# Tuning a minibinder against Microvirga Hfq

The target is the RNA-binding protein Hfq from Microvirga: MSAQSISTLQDTFLKHLRDNRGEVTIFLANGIRLQGQIKSFDNFTVQLVRGNGTQIVYKHAISAIHPVEPVELTDPASLG

The starting design is a minibinder of 66 residues: MKITQRQIERLLRKAQRKFPEYEEIFKEDVERARRKASSEEEYRYRLLYALMGFLSFPEVERELRQ

A model of the two together, with the target as the first chain:
Amino acid sequence: MSAQSISTLQDTFLKHLRDNRGEVTIFLANGIRLQGQIKSFDNFTVQLVRGNGTQIVYKHAISAIHPVEPVELTDPASLG
Amino acid sequence: MKITQRQIERLLRKAQRKFPEYEEIFKEDVERARRKASSEEEYRYRLLYALMGFLSFPEVERELRQ
């Protein structure tokens, strides 16, 4: 299994959360919880917005991301 | 990407240990993935995707590299 395949799945998940514009809770490794919508992301960071505020969160600091709505795979063939 | 049965079982157990209060959600995730999948490979992809929100990206990467 290649790192590119895993990276593609993770990107698809983040794109889904961004495009849904739904609220998520980001759990940081230090126990802090952040709430907001994912506006953008790149290879290293995720941009979280809440009201007029913006936070940049490093992916390595994220322990979990809980969307308010369940996330489902819409096109499983695109993963392979 | 091919996901083995061992890999998905380990990832499910990791999520269950991190979030024991979400056991009913995990049961629903498994049932939904089985219902929607047309193959065992598709089932494992669907279940992994449902678990992505409960696991860190490094946790998933380490498991799938084995």
């Amino acid at each position: 299994m290649s790192a590119q395949s895993i990276s593609t799945l993770q990107d698809t998940f983040l794109k889904h959360l961004r495009d849904n514009r739904g609220e998520v809770t980001i759990f940081l490794a230090n126990g802090i919880r952040l709430q907001g919508q994912i506006k953008s992301f790149d290879n290293f960071t995720v941009q979280l917005v809440r009201g007029n505020g913006t936070q940049i969160v490093y992916k390595h600091a994220i322990s979990a991301i809980h969307p308010v709505e369940p996330v489902e795979l819409t096109d499983p063939a695109s993963l392979g | 990407m091919k996901i083995t049965q061992r890999q998905i079982e380990r990832l499910l157990r990791k999520a269950q240990r991190k979030f024991p209060e979400y056991e009913e959600i995990f049961k629903e995730d498994v049932e939904r993935a089985r219902r929607k999948a047309s193959s065992e490979e598709e089932y494992r992809y669907r279940l992994l995707y449902a678990l992505m929100g409960f696991l860190s990206f490094p946790e998933v990467e380490r498991e799938l590299r084995q």

The site on the target combines a helical face (I6, L9, Q10, T12, F13, H16), a strand (S63 to P67) and a later stretch running from V71 to G80. The binder lays its third helix across this surface, with neighbouring loops and helices reaching the edges.

All structures and outcomes described here are computed predictions, and none has been measured in an experiment. Each mutant is built on and compared with the template, meaning the best design up to that point.

## Y45L

Will the target be bound less tightly after Y45L? No, it is predicted to be bound far more tightly.

In the binder's third helix, Y45 only grazes target L79, whereas leucine nestles against target L73, P76 and L79. This nonpolar patch seems to suit a compact aliphatic side chain better than a long ring with a polar tip. The mutant becomes the template.

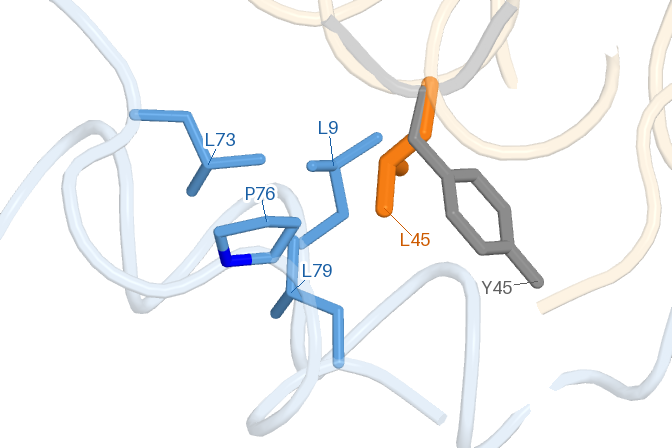
Y45L is shown with the old side chain in gray, the new one in orange, and target L9, L73, P76 and L79 in blue. In every panel, a dashed line is a polar contact in that particular model; some don't hold up in repeat predictions, and the text doesn't count them.

## L45R

Could L45R boost binding to the target? No, it is predicted to reduce binding sharply.

The swap removes the leucine that rests against target L73, P76 and L79, and the mutant cannot be placed reliably on the target. A likely reason is the cost of pushing a long, charged side chain into a greasy patch. The template keeps L45.

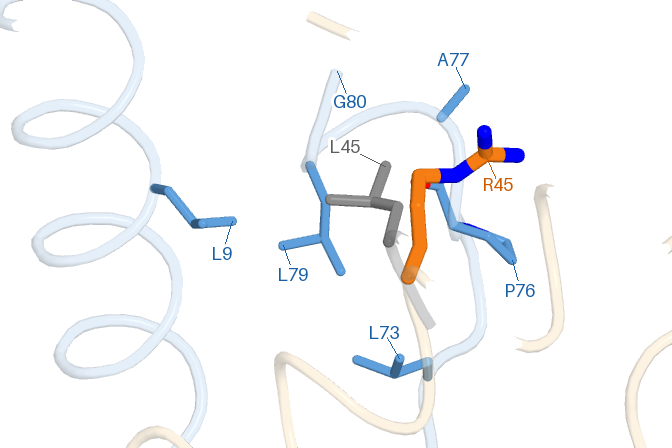
L45R is shown near target L9, L73, P76, A77, L79 and G80.

## K2R

Suppose K2R is introduced: what happens to binding? The prediction is little change at all.

Binder K2 sits in the opening loop with no lasting target contact, and arginine merely brushes target M1. Trading one positive side chain for another at the fringe presumably offers little, and the swap is not kept.

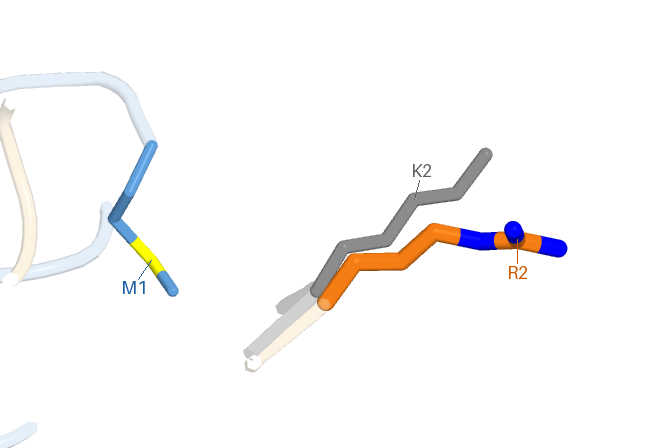
K2R is shown beside target M1.

## R32Y

Does the R32Y mutant retain less affinity than the template? Yes, it is predicted to retain far less.

From the binder's second helix, R32 lies against target E72 and forms a salt bridge with it. With tyrosine there, no dependable bound arrangement emerges. A neutral ring cannot replace the charge pairing, which may explain the loss. R32 stays.

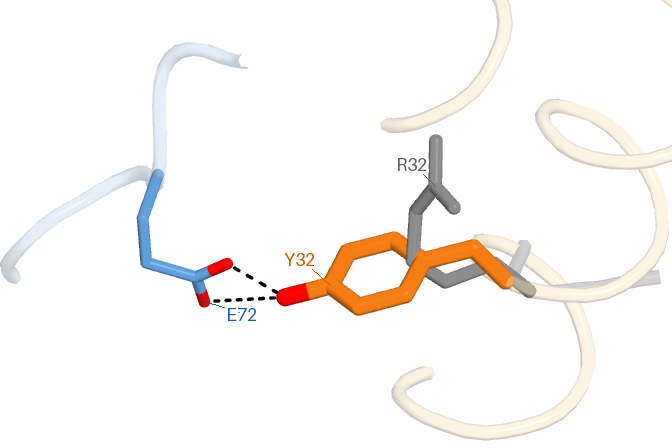
R32Y is shown beside target E72.

## M1L

Is M1L an upgrade over the template? No, for predicted binding it is a sideways move.

The binder's first residue touches target S5 and L9. Leucine preserves those contacts and also reaches target M1, with no clear benefit. The two nonpolar side chains appear to do much the same job, and the template keeps methionine.

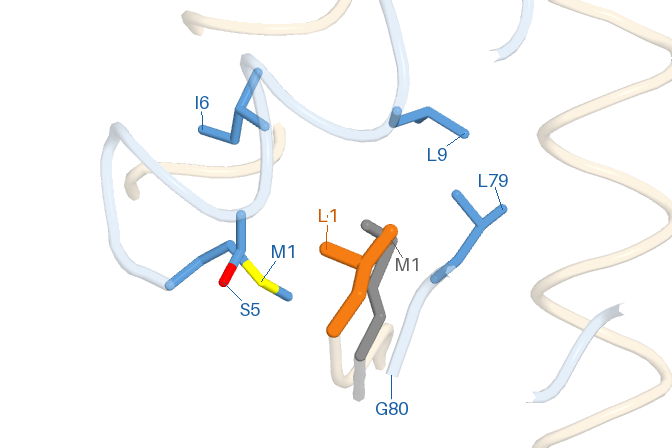
Binder M1L is shown among target M1, S5, I6, L9, L79 and G80.

## F57D

Will the target be held less tightly after F57D? Yes, the modelled hold is far weaker.

F57, in the binder's fourth helix, sits against target Q10, L14 and K59, while its backbone hydrogen-bonds to Q10. The aspartate mutant has no convincing placement. Although an acid could in principle pair with target K59, that apparently cannot make up for losing a broad nonpolar ring. F57 is retained.

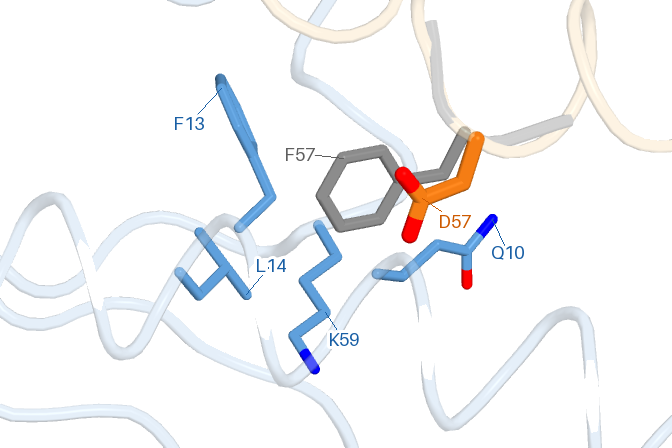
F57D is laid onto the earlier design's pose, with target Q10, F13, L14 and K59.

## Y49V

Could Y49V strengthen binding? No, it is expected to weaken it greatly.

Binder Y49 projects from the third helix into the middle of the site, meeting target L9, T12, F13, V71, E72 and L73. It also hydrogen-bonds to target H16 and the backbone of T12. With valine, the binder's position becomes uncertain, probably because this short side chain supplies neither the reach nor the hydroxyl. The swap is dropped.

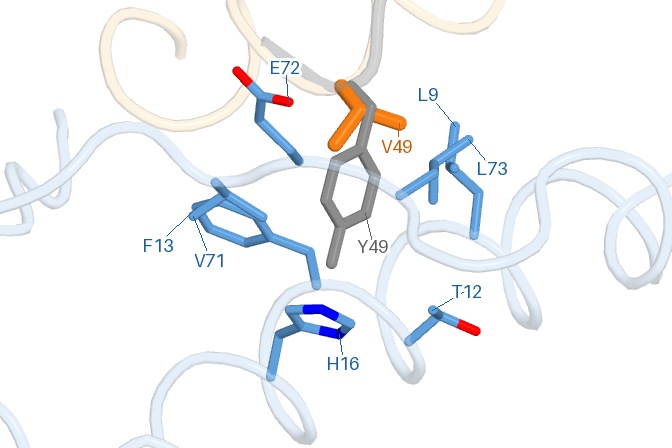
Y49V is shown among target L9, T12, F13, H16, V71, E72 and L73.

## F26Y

Suppose the binder carries F26Y: what happens to its binding? It is predicted to improve.

Neither ring at this position in the binder's second helix keeps up a contact with the target, so the contacts do not explain the gain. An effect on the binder's own fold is one possibility. Y26 joins L45 in the template.

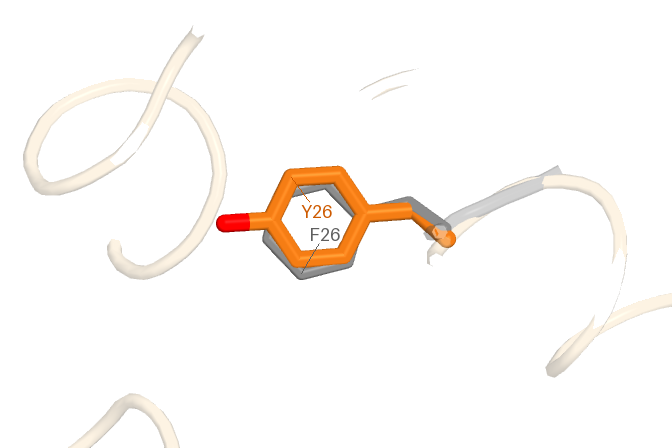
F26Y is shown with no target residue close enough to be drawn.

## F57Q

Does the F57Q mutant keep less affinity than the template? Yes, its computed affinity is much lower.

The binder again gives up the ring that meets target Q10, L14 and K59, and no trustworthy complex results. Glutamine is neutral, so the charge of aspartate is unlikely to be the whole story at this position. Both mutants suggest a need for nonpolar bulk, and F57 remains.

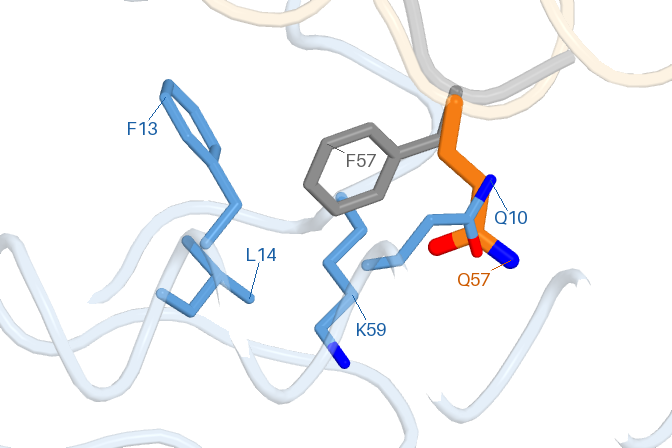
F57Q is laid onto the earlier design's pose, with target Q10, F13, L14 and K59.

## E61T

Is E61T a step up from the template? Yes, it is an upgrade in predicted binding.

E61, in the binder's fourth helix, leans on target I6 and Q10 and hydrogen-bonds to Q10. Threonine keeps the I6 contact and the hydrogen bond with a shorter, uncharged side chain. Nearby, binder L64 gains a backbone-to-backbone hydrogen bond with target M1, so the benefit may come from this end of the binder settling more closely. T61 is carried forward.

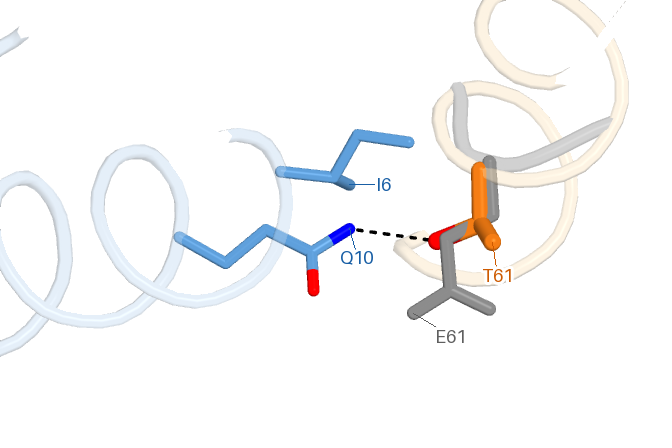
E61T is shown beside target I6 and Q10.

## L45I

Will the target be bound less tightly after L45I? Yes, less tightly, according to the prediction.

Binder L45 fits against target L73, P76 and L79, but isoleucine only skims L73 and L79 and misses P76. The two side chains are the same size, with isoleucine branching nearer the backbone. The patch therefore seems to select for shape as well as greasiness, and leucine stays.

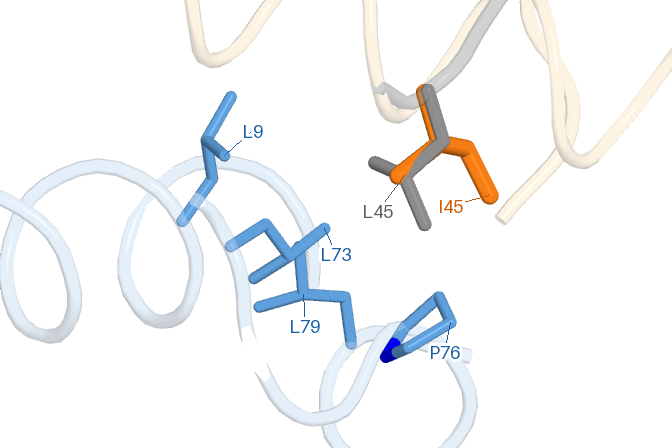
L45I is shown near target L9, L73, P76 and L79.

## F19N/Y49T

Could F19N/Y49T boost binding? No, a large drop is predicted.

In the template, binder F19 reaches from a loop to target F27, A64 and H66. Binder Y49 spans the target's helical face and its V71 to L73 loop, hydrogen-bonding to H16. With both rings replaced by small polar groups, the binder finds no reliable seat. Lost aromatic packing is a plausible cause, but the two swaps cannot be judged separately here. Neither is kept.

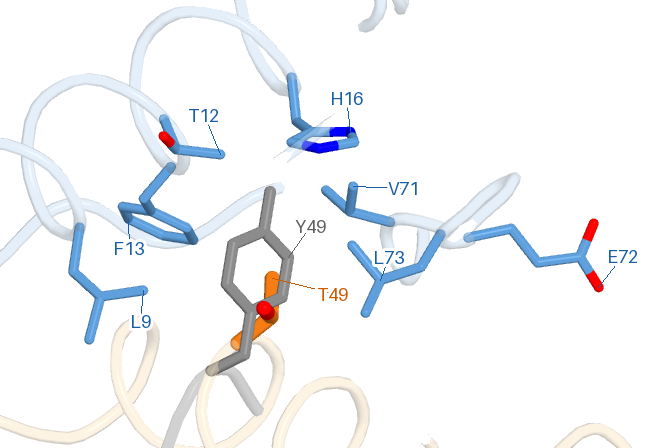
Y49T is shown among target L9, T12, F13, H16, V71, E72 and L73.

## M1Q

Suppose M1Q is introduced: how does binding respond? It is expected to weaken.

Binder M1 now lies against target M1, S5, L9 and L79, whereas glutamine makes only glancing contact with target M1 and S2. Farther away, binder Y22, R46 and F57 lose touch with target H66, P76 and F13, respectively. Since leucine is tolerated here, nonpolar character seems to matter more than methionine itself. The template is unchanged.

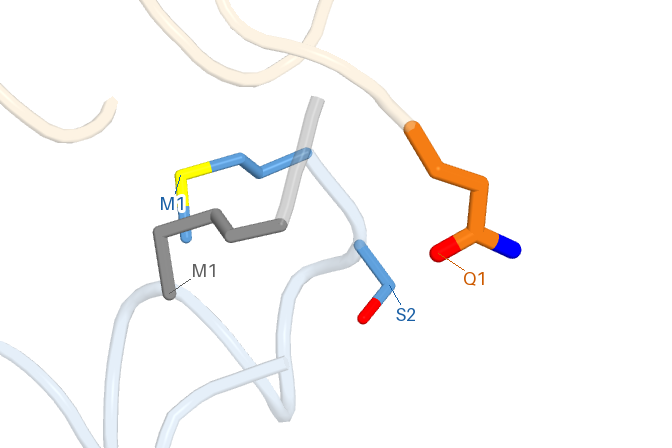
Binder M1Q is shown near target M1 and S2, with the old binder laid onto the new pose.

## Y49H

Does the Y49H mutant retain less affinity than the template? Yes, its predicted affinity is far lower.

Histidine is aromatic and can form hydrogen bonds, yet this mutant's placement is also unresolved. Its smaller, more polar ring probably cannot cover target L9, F13, V71 and L73 while also reaching target H16, as tyrosine does. The template holds on to Y49.

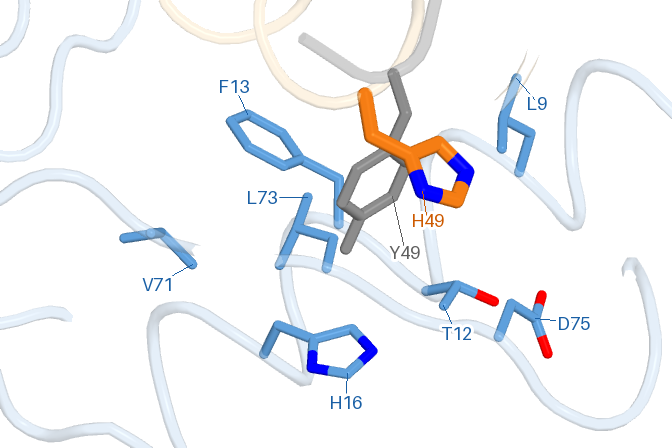
Y49H is shown among target L9, T12, F13, H16, V71, L73 and D75.

## E42P

Is E42P an upgrade over the template? No, it is a steep downgrade in modelled binding.

E42, in the binder's third helix, rests on target P76, while proline makes no consistent contact. In the same helix, L45 loses its contact with target L73, and R46 loses its hydrogen bond to that residue's backbone. Binder I3 also parts from target M1, although binder K18 gains packing against target S63. Proline restricts the backbone and lacks an amide hydrogen, so it may distort the helix and draw its neighbours away. E42 stays.

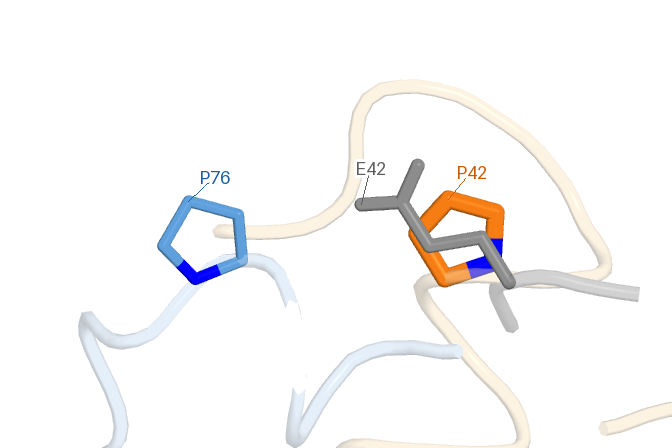
E42P is shown beside target P76.

## L48A/G53S

Will the target be bound less tightly after L48A/G53S? No, tighter binding is predicted.

Both swaps lie in the binder's third helix. Alanine gives up the contact that L48 makes with target L9. G53 shares a backbone hydrogen bond with target I65, whereas serine instead lightly touches target F13, A64, I65, H66, P67 and V71.

Elsewhere, binder K18 gains packing against target S63, and binder F57 against target I65. Binder F19, F57 and T61 lose their contacts with target H66, F13 and I6, respectively. The binder may be reseating along the target's strand, but these mixed changes give no clear explanation, and neither swap can take the credit alone. Both are kept.

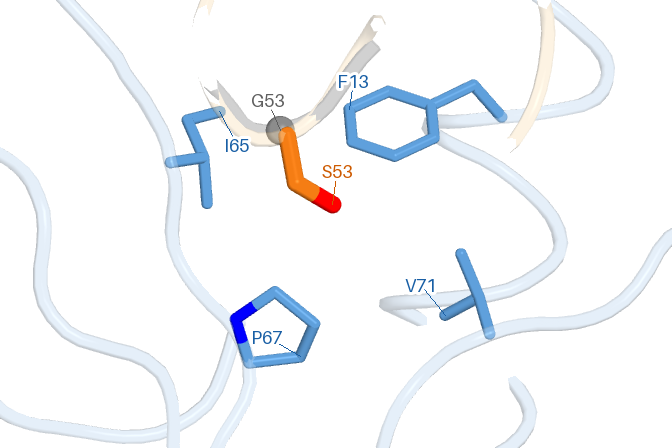
G53S is shown near target F13, I65, P67 and V71.

## Y45L/F26Y/E61T/L48A/G53S

The best design overall combines these swaps and is predicted to bind far better than the starting design, with a confidently modelled interface.

Its sequence is: MKITQRQIERLLRKAQRKFPEYEEIYKEDVERARRKASSEEEYRLRLAYALMSFLSFPEVTRELRQ

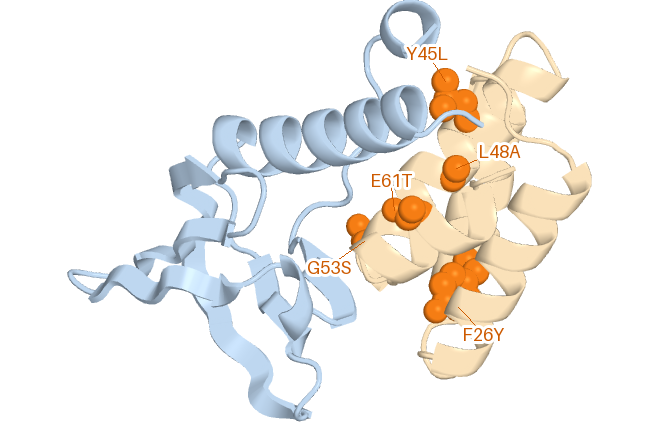
The whole final complex is shown with the target in pale blue, the binder in pale orange, and the side chains that differ from the start as orange spheres.

## What this target wants from a binder

The predictions favor an interface carried by binder positions 45, 49 and 57. Leucine at 45 fits the target's L73, P76 and L79 patch better than tyrosine, arginine or even isoleucine. Tyrosine at 49 combines broad packing with hydrogen bonds to target T12 and H16, and smaller residues fare badly there. Phenylalanine at 57 supplies nonpolar bulk beside target Q10, L14, K59 and I65, where aspartate and glutamine are best avoided.

Around this core, the predictions favor methionine or leucine over glutamine at binder position 1, and threonine at 61 for a compact hydrogen-bonding partner to target Q10. They prefer arginine to tyrosine at binder position 32, although in the final design the salt bridge to target E72 comes from binder K36. They also favor binder Y26 and the A48/S53 pair, for reasons the contacts leave open, and weigh strongly against proline at 42, in the helix that presents L45 and Y49 to the target.